The target is the Asp23/Gls24 family envelope stress response protein from Microbispora.

Target sequence: MSLPAERGTTTISERALTKIVERVVGEEEHVTEPPHVSASLSGMVAAVRCDVTIRYPSPVPRVADEIRERVRRRVRELTGVAVENVDIEVVGLVPEQRSGDERRRRPV

Starting minibinder: PTAFERFRALVRRFIRENGPEADRYRFKFTDPDGGSYYVAMTAIMADAGSDAFIRRAFEVLVLPDGIEHTATIERRQ

Here is the predicted structure of the unmutated complex.
């Protein structure tokens, strides 16, 4: 009787939301390491915080804005959840290249 | 003095005077049309002290795309 219309699978947990955001942020071209994400979900509204490491010389404010927009859009598309806040903290900046364009000791 | 020169002087003085305490500080950047974001001071100091790195940090954080962002150093909460 109760098996034909099971609708509970459309509900998302904070853990599932966190994994979705981690995937979305980790796919960002300028994010060089897996992000650390935490989410707080209340009903269909969420707040998200992301600690990211970004490849420089990427334009960090634009990268942060793109991440916020993509997270809001993708989470709504996949889950119906409205992400009210996405806080971005850059915890690392790493060089874009590995072919000897690393940090120099002393420029002239 | 240019904005770059002031930024460089600020960063170099911070490193010289407060480098060991860098993990207690961060930059806050604010865009009137966007939200705030933060950059840990240890992320700035990962390549510590090189003019090339300070210039790149200035270009991507303070003056990205030629638009100056408000930047302040504050203690992390």
């Amino acid at each position: 009787m109760s098996l034909p219309a099971e609708r509970g699978t459309t509900t998302i947990s904070e853990r599932a939301l966190t994994k979705i955001v981690e995937r979305v942020v980790g796919e960002e071209e300028h994010v060089t390491e897996p992000p650390h994400v935490s989410a707080s979900l209340s009903g269909m509204v969420a707040a998200v915080r992301c600690d990211v490491t970004i490849r420089y010389p990427s334009p960090v404010p634009r990268v942060a804005d793109e991440i916020r927009e993509r997270v809001r859009r993708r989470v709504r598309e996949l889950t119906g959840v409205a992400v009210e806040n996405v806080d971005i903290e850059v915890v690392g900046l790493v060089p874009e290249q590995r072919s000897g364009d690393e940090r120099r000791r002393r420029p002239v | 003095p240019t904005a770059f020169e002031r930024f460089r002087a600020l960063v170099r003085r911070f490193i010289r005077e407060n480098g060991p305490e860098a993990d207690r500080y961060r930059f806050k950047f604010t865009d009137p049309d966007g939200g705030s974001y933060y950059v840990a001071m240890t992320a700035i100091m990962a390549d510590a002290g090189s003019d090339a790195f300070i210039r790149r940090a200035f270009e991507v954080l303070v003056l990205p795309d030629g638009i100056e962002h408000t930047a302040t150093i504050e203690r992390r909460q």

All structures and effects here were computed rather than measured, with each edit judged by comparing predicted interfaces.

Round 1 put valine in place of Phe53, in the binder's third helix, and was predicted to be harmless. The phenylalanine had only grazed target Tyr56, and valine made no consistent contact, so the ring probably contributed little. The starting design remained the running best.

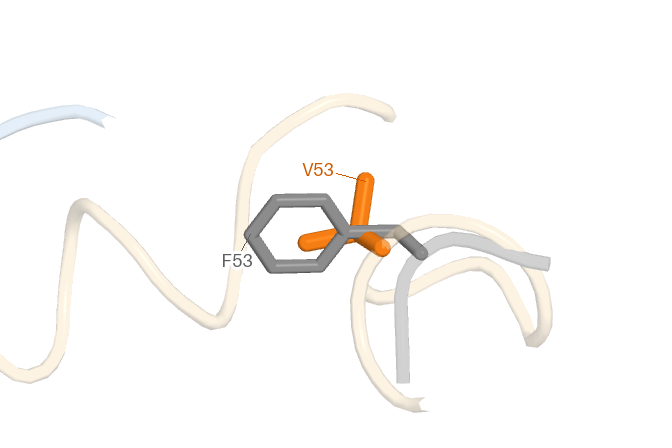
Valine (orange) in place of Phe53 (gray), with the old binder overlaid on the new pose and no target residue (blue in close-ups) near enough to draw. In every panel, a dashed line is a polar contact in that particular model; the discussion ignores those that don't recur across predictions.

In round 2, lysine in place of Arg56, on the same helix, made no predicted difference and was not kept. Lysine still lay against target Tyr56 but lacked arginine's salt bridge to target Asp101, which suggests that this charge pair was dispensable.

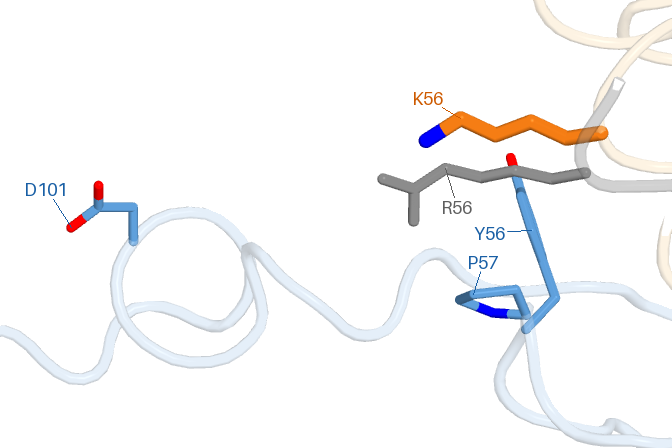
Lysine in place of Arg56, with target Tyr56, Pro57 and Asp101.

Round 3 tried alanine in place of the binder's Val60, also in the third helix, and came out neutral in the prediction. Alanine preserved the contact with target Pro57 and formed a backbone hydrogen bond with target Val60, while binder Pro64 reached target Pro59. These additions may have offset the smaller side chain. Valine stayed.

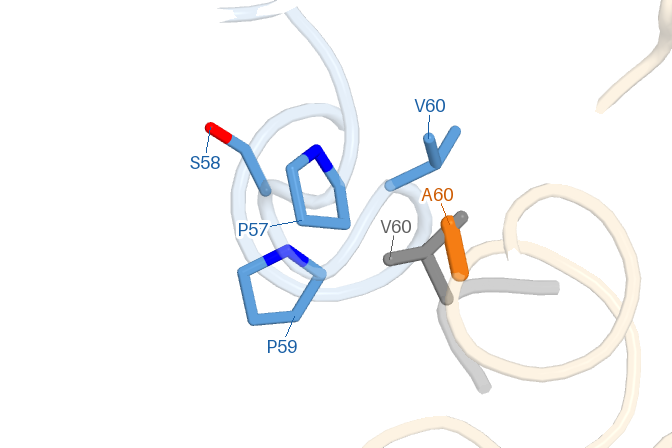
Alanine in place of binder Val60, with target Pro57, Ser58, Pro59 and Val60.

Round 4 combined serine in place of Val39, in the second strand, with arginine in place of Leu61, in the third helix. The predicted loss was large, and both were dropped. The original side chains had rested on target Val90 and Val60, respectively, whereas the variant could not be placed reliably. Polar groups probably suited this nonpolar patch poorly, though neither edit was tested alone.

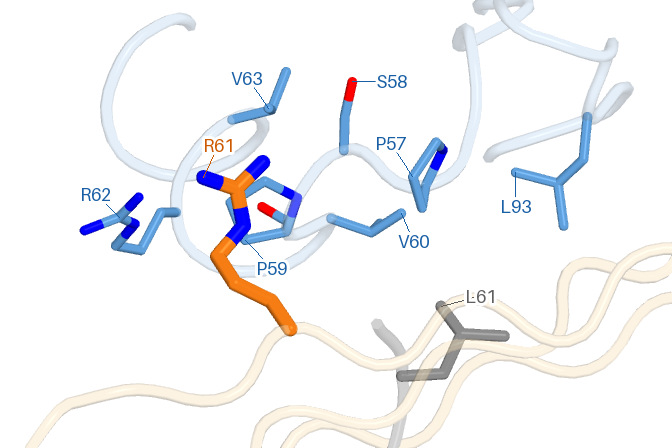
Arginine in place of Leu61, overlaid on the earlier design's pose, with target residues including Pro59, Val60 and Leu93.

Valine in place of Tyr37, in the second strand, was predicted to be helpful in round 5. Tyrosine had touched target Val60 and Pro61, and valine touched only Pro61, so the contacts alone do not explain the gain. A compact, beta-branched residue may simply have suited the strand better. This became the running best.

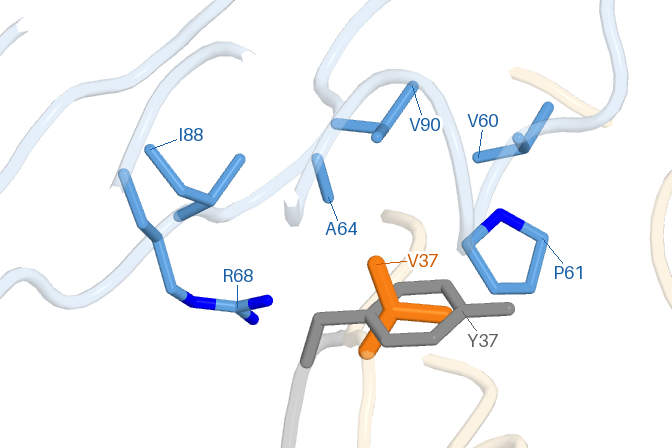
Valine in place of Tyr37, with target Val60, Pro61, Ala64 and Ile88 among its neighbors.

Round 6 paired isoleucine in place of Ala40, in the second strand, with asparagine in place of His69, in a loop. The pair was expected to hurt badly and was discarded. Ala40 had made a backbone hydrogen bond with target Val90 and touched Val91, while His69 had met target Pro61. No trustworthy binding arrangement emerged for the variant. Isoleucine may have crowded the strand pairing, but the loop edit could also have mattered.

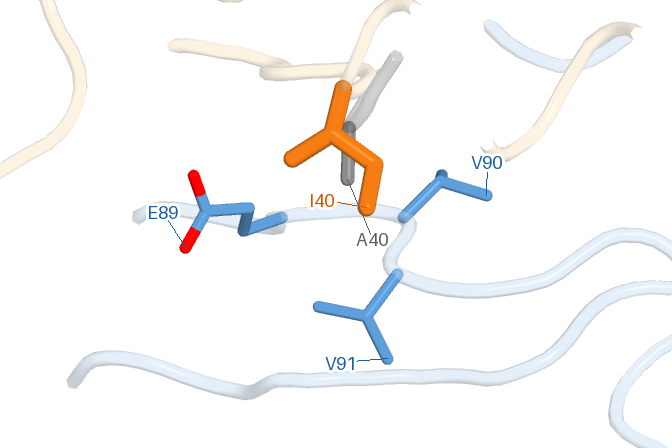
Isoleucine in place of Ala40, with target Glu89, Val90 and Val91.

In round 7, glutamine in place of Gly35, in the second strand, gave a predicted gain and was carried forward. Glycine had no regular partner, whereas glutamine hydrogen-bonded to target Asp65. That bond may have helped, as may replacing a flexible glycine within a strand.

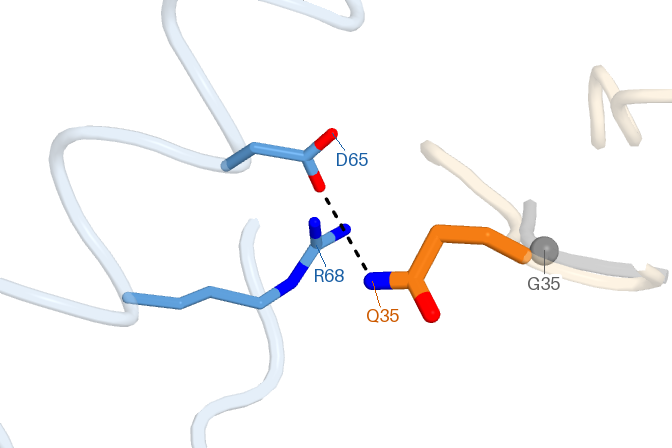
Glutamine in place of Gly35, with target Asp65 and Arg68.

Round 8 put methionine in place of Phe27, in the first strand, and glycine in place of Phe53. Together they were expected to help, and both joined the running best. Position 27 had no persistent target contact either way, and glycine only brushed target Tyr56, where the ring had brushed Tyr56 and Leu93. Binder Val60 gained contact with Tyr56, hinting that the helix settled differently, but the cause remained unclear.

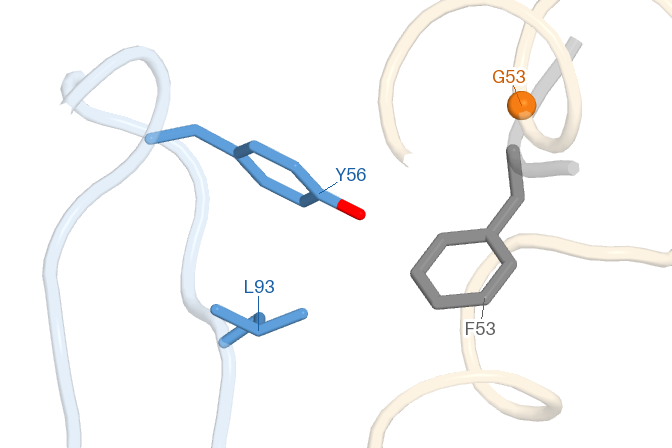
Glycine in place of Phe53, with target Tyr56 and Leu93.

Round 9 brought leucine in place of Ala57, in the third helix, and histidine in place of the binder's Asp65, in a loop. This was a predicted gain, and both were kept. Alanine had scarcely reached target Tyr56, while leucine packed against it and added a hydrogen bond involving the backbone. Histidine exchanged contact with target Pro59 and a salt bridge to Arg62 for contact with Pro61. Binder Gln35 also engaged target Arg68, although some packing elsewhere disappeared. This round alone could not divide the credit.

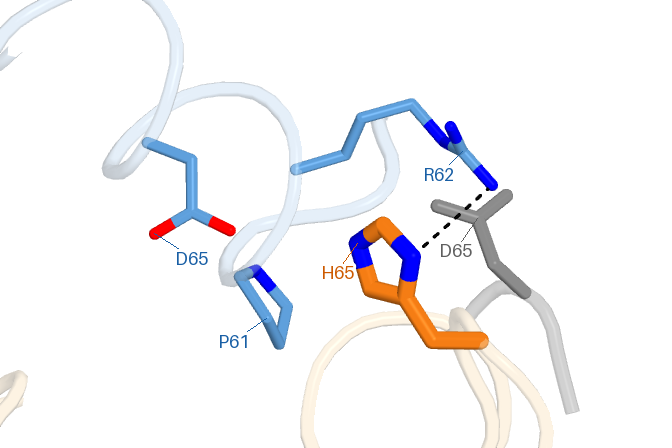
Histidine in place of binder Asp65, with the old binder overlaid on the new pose beside target Pro61, Arg62 and Asp65.

Leucine in place of Val39 and serine in place of Ala40, tried together in round 10, were predicted to be very harmful and were rejected. Leucine still met target Val90 and also reached Leu93, and serine retained alanine's backbone bond and packing. Binder Gln35 lost target Arg68, but the contacts hardly account for so large a loss. Possibly the paired strands had little tolerance for extra bulk or polarity.

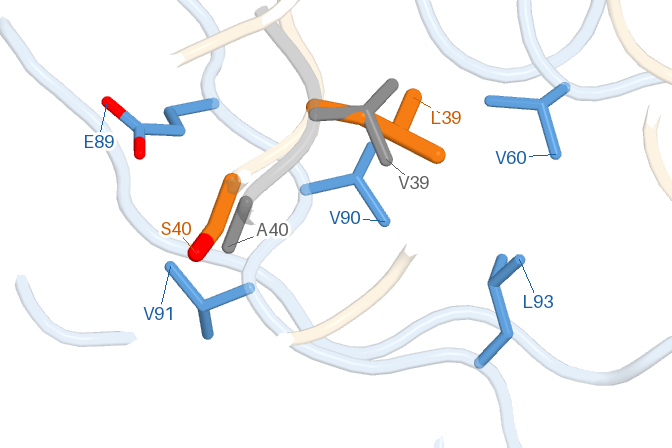
Leucine in place of Val39 and serine in place of Ala40, with target Val60, Glu89, Val90, Val91 and Leu93.

Round 11 tested alanine in place of Val39 with lysine in place of Arg56, for a predicted loss that left the running best unchanged. Valine had sat against target Val90, while alanine only skimmed Glu89 and Val90. Lysine packed against target Tyr56, but binder Leu57 stopped doing so. Since lysine had been harmless in round 2, the shortened side chain at 39 was the likelier cause.

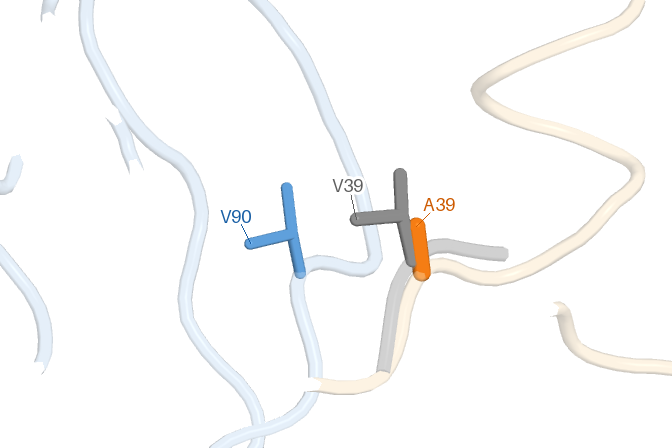
Alanine in place of Val39, with target Val90.

In round 12, aspartate in place of Ser36, in the second strand, and valine in place of Leu57 were expected to hurt. Position 36 held its backbone hydrogen bond to target Arg68. Valine touched target Leu93 but gave up leucine's packing and hydrogen bond with Tyr56. Its shorter reach and weaker helix preference are plausible causes, though the edits were not separated. Neither was kept.

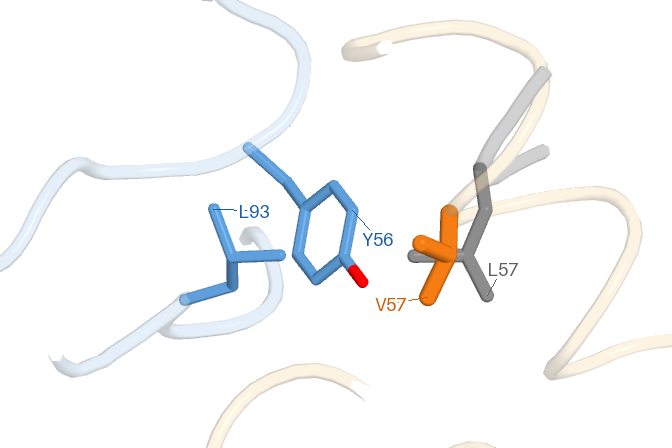
Valine in place of Leu57, with target Tyr56 and Leu93.

Round 13 put serine in place of Ala43, in the second helix, and tyrosine in place of Leu61. A large predicted loss followed, and the pair was set aside. Position 43 shifted from target Gly92 to Val91, and tyrosine touched target Leu93 as well as Val60. Meanwhile, hydrogen bonds from binder Gln35 to target Arg68 and from binder Asp47 to target Tyr56 vanished. Either larger side chain could have disturbed a close fit.

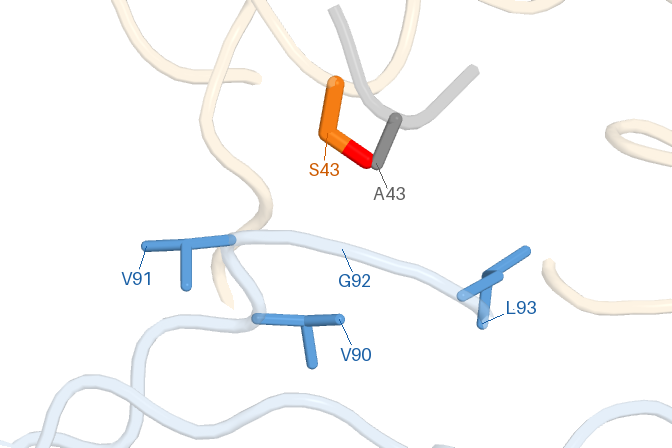
Serine in place of Ala43, with target Val90, Val91, Gly92 and Leu93.

Aspartate in place of His65, the edit in round 14, was predicted to be harmful, so histidine stayed. The salt bridge to target Arg62 returned, but this position's contact with target Pro61 went, as did the hydrogen bond from binder Gln35 to target Arg68. By isolating one edit from round 9, this suggested that histidine's packing was worth more here than the charge pair.

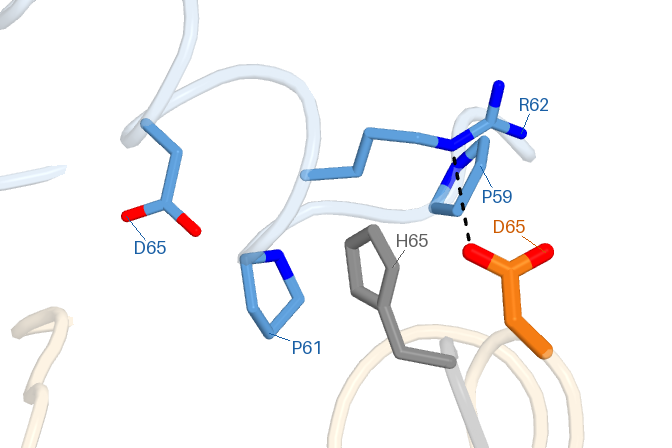
Aspartate in place of His65, with target Pro59, Pro61, Arg62 and Asp65.

Round 15 tried phenylalanine in place of Asp47, in the second helix, and yielded a predicted gain. Aspartate had touched and hydrogen-bonded to target Tyr56. The ring gave up that bond but spread across target Tyr56, Leu93 and Pro95, probably covering this nonpolar surface better than a short, charged group could. It entered the running best.

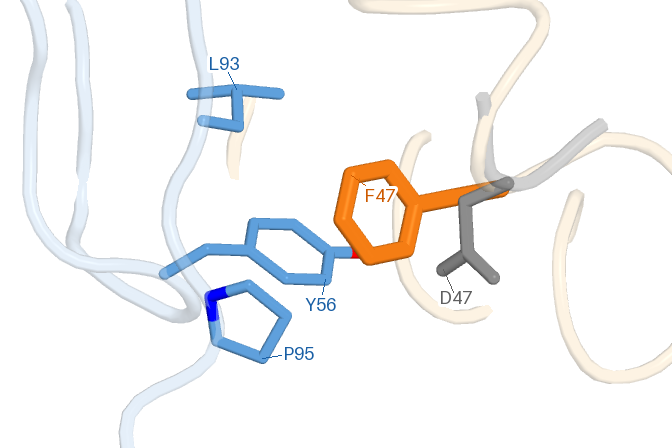
Phenylalanine in place of Asp47, with target Tyr56, Leu93 and Pro95.

In round 16, arginine in place of Phe47 was predicted to be harmless. It still lay along target Tyr56 and Pro95, and it hydrogen-bonded to the backbone of Leu93 instead of packing against that residue. Reach therefore seemed to matter more than aromaticity. Phenylalanine was retained.

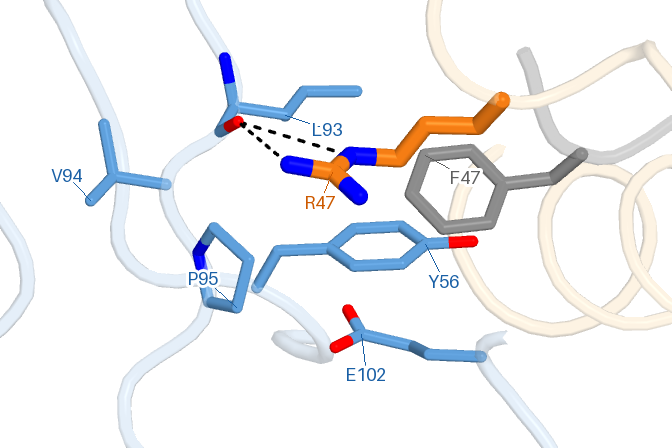
Arginine in place of Phe47, with target Tyr56, Leu93, Val94, Pro95 and Glu102.

Phenylalanine in place of Tyr38, in the second strand, left the prediction essentially unchanged in round 17. Both residues made backbone hydrogen bonds with target Ile88 and Val90 and leaned on Glu89, so the hydroxyl appeared unnecessary. The running best kept tyrosine.

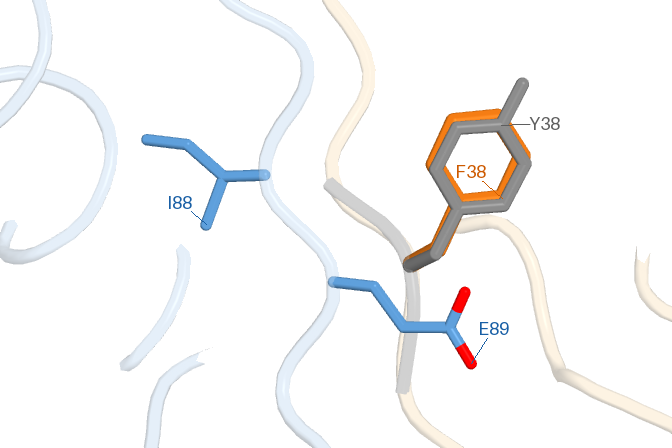
Phenylalanine in place of Tyr38, with target Ile88 and Glu89.

Round 18 combined tyrosine in place of Val37 with tryptophan in place of Leu61. They were expected to hurt greatly and were not adopted. Tyrosine gained a hydrogen bond to target Asp65 but lost valine's contacts with target Val60 and Ile88. Tryptophan extended beyond target Val60 to Tyr56, Ser58, Pro59 and Leu93. However, backbone hydrogen bonds to target Ile88 and Val60 disappeared, suggesting that the bulky rings pried the chains apart. Round 5 had already favored valine over tyrosine, while tryptophan's share stayed uncertain.

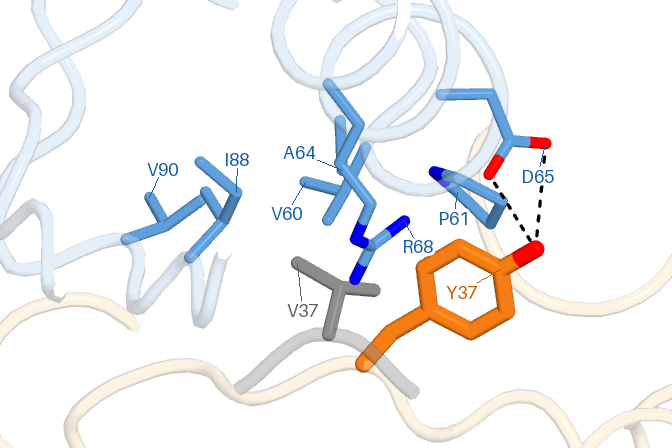
Tyrosine in place of Val37, with target residues including Val60, Pro61, Ala64, Asp65 and Ile88.

The best design overall came from round 15 and was a large predicted gain over the start, with a confidently modelled interface. It carried Met27, Gln35, Val37, Phe47, Gly53, Leu57 and His65.

Final sequence: PTAFERFRALVRRFIRENGPEADRYRMKFTDPDGQSVYVAMTAIMAFAGSDAGIRRLFEVLVLPHGIEHTATIERRQ

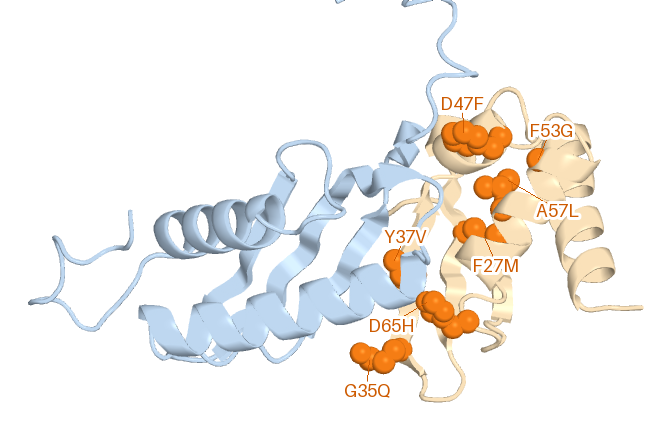
The final complex, with the target pale blue, the binder pale orange and side chains that differ from the start as orange spheres.

The predictions favor a binder whose second strand pairs with target Ile88 and Val90 through the backbone of positions 38 and 40. That strand did best with valines at 37 and 39, tyrosine or phenylalanine at 38, and alanine at 40. Glutamine was preferred to glycine at 35, although its contacts did not persist in the final model.

Around the strand, they favor a long side chain at 47 that reaches target Tyr56, Leu93 and Pro95, and histidine over aspartate at 65, near target Pro59 and Arg62. The best design also had a small alanine at 43 beside target Gly92, and leucines at 57 and 61 against target Tyr56 and Val60, respectively.

The predictions argue against tyrosine at 37. They also discourage resizing 39, shortening 57, or adding bulk or polarity at 40, 43 and 61, though these warnings rest on paired edits. Extra side-chain contacts were a poor trade when the modelled backbone pairing suffered.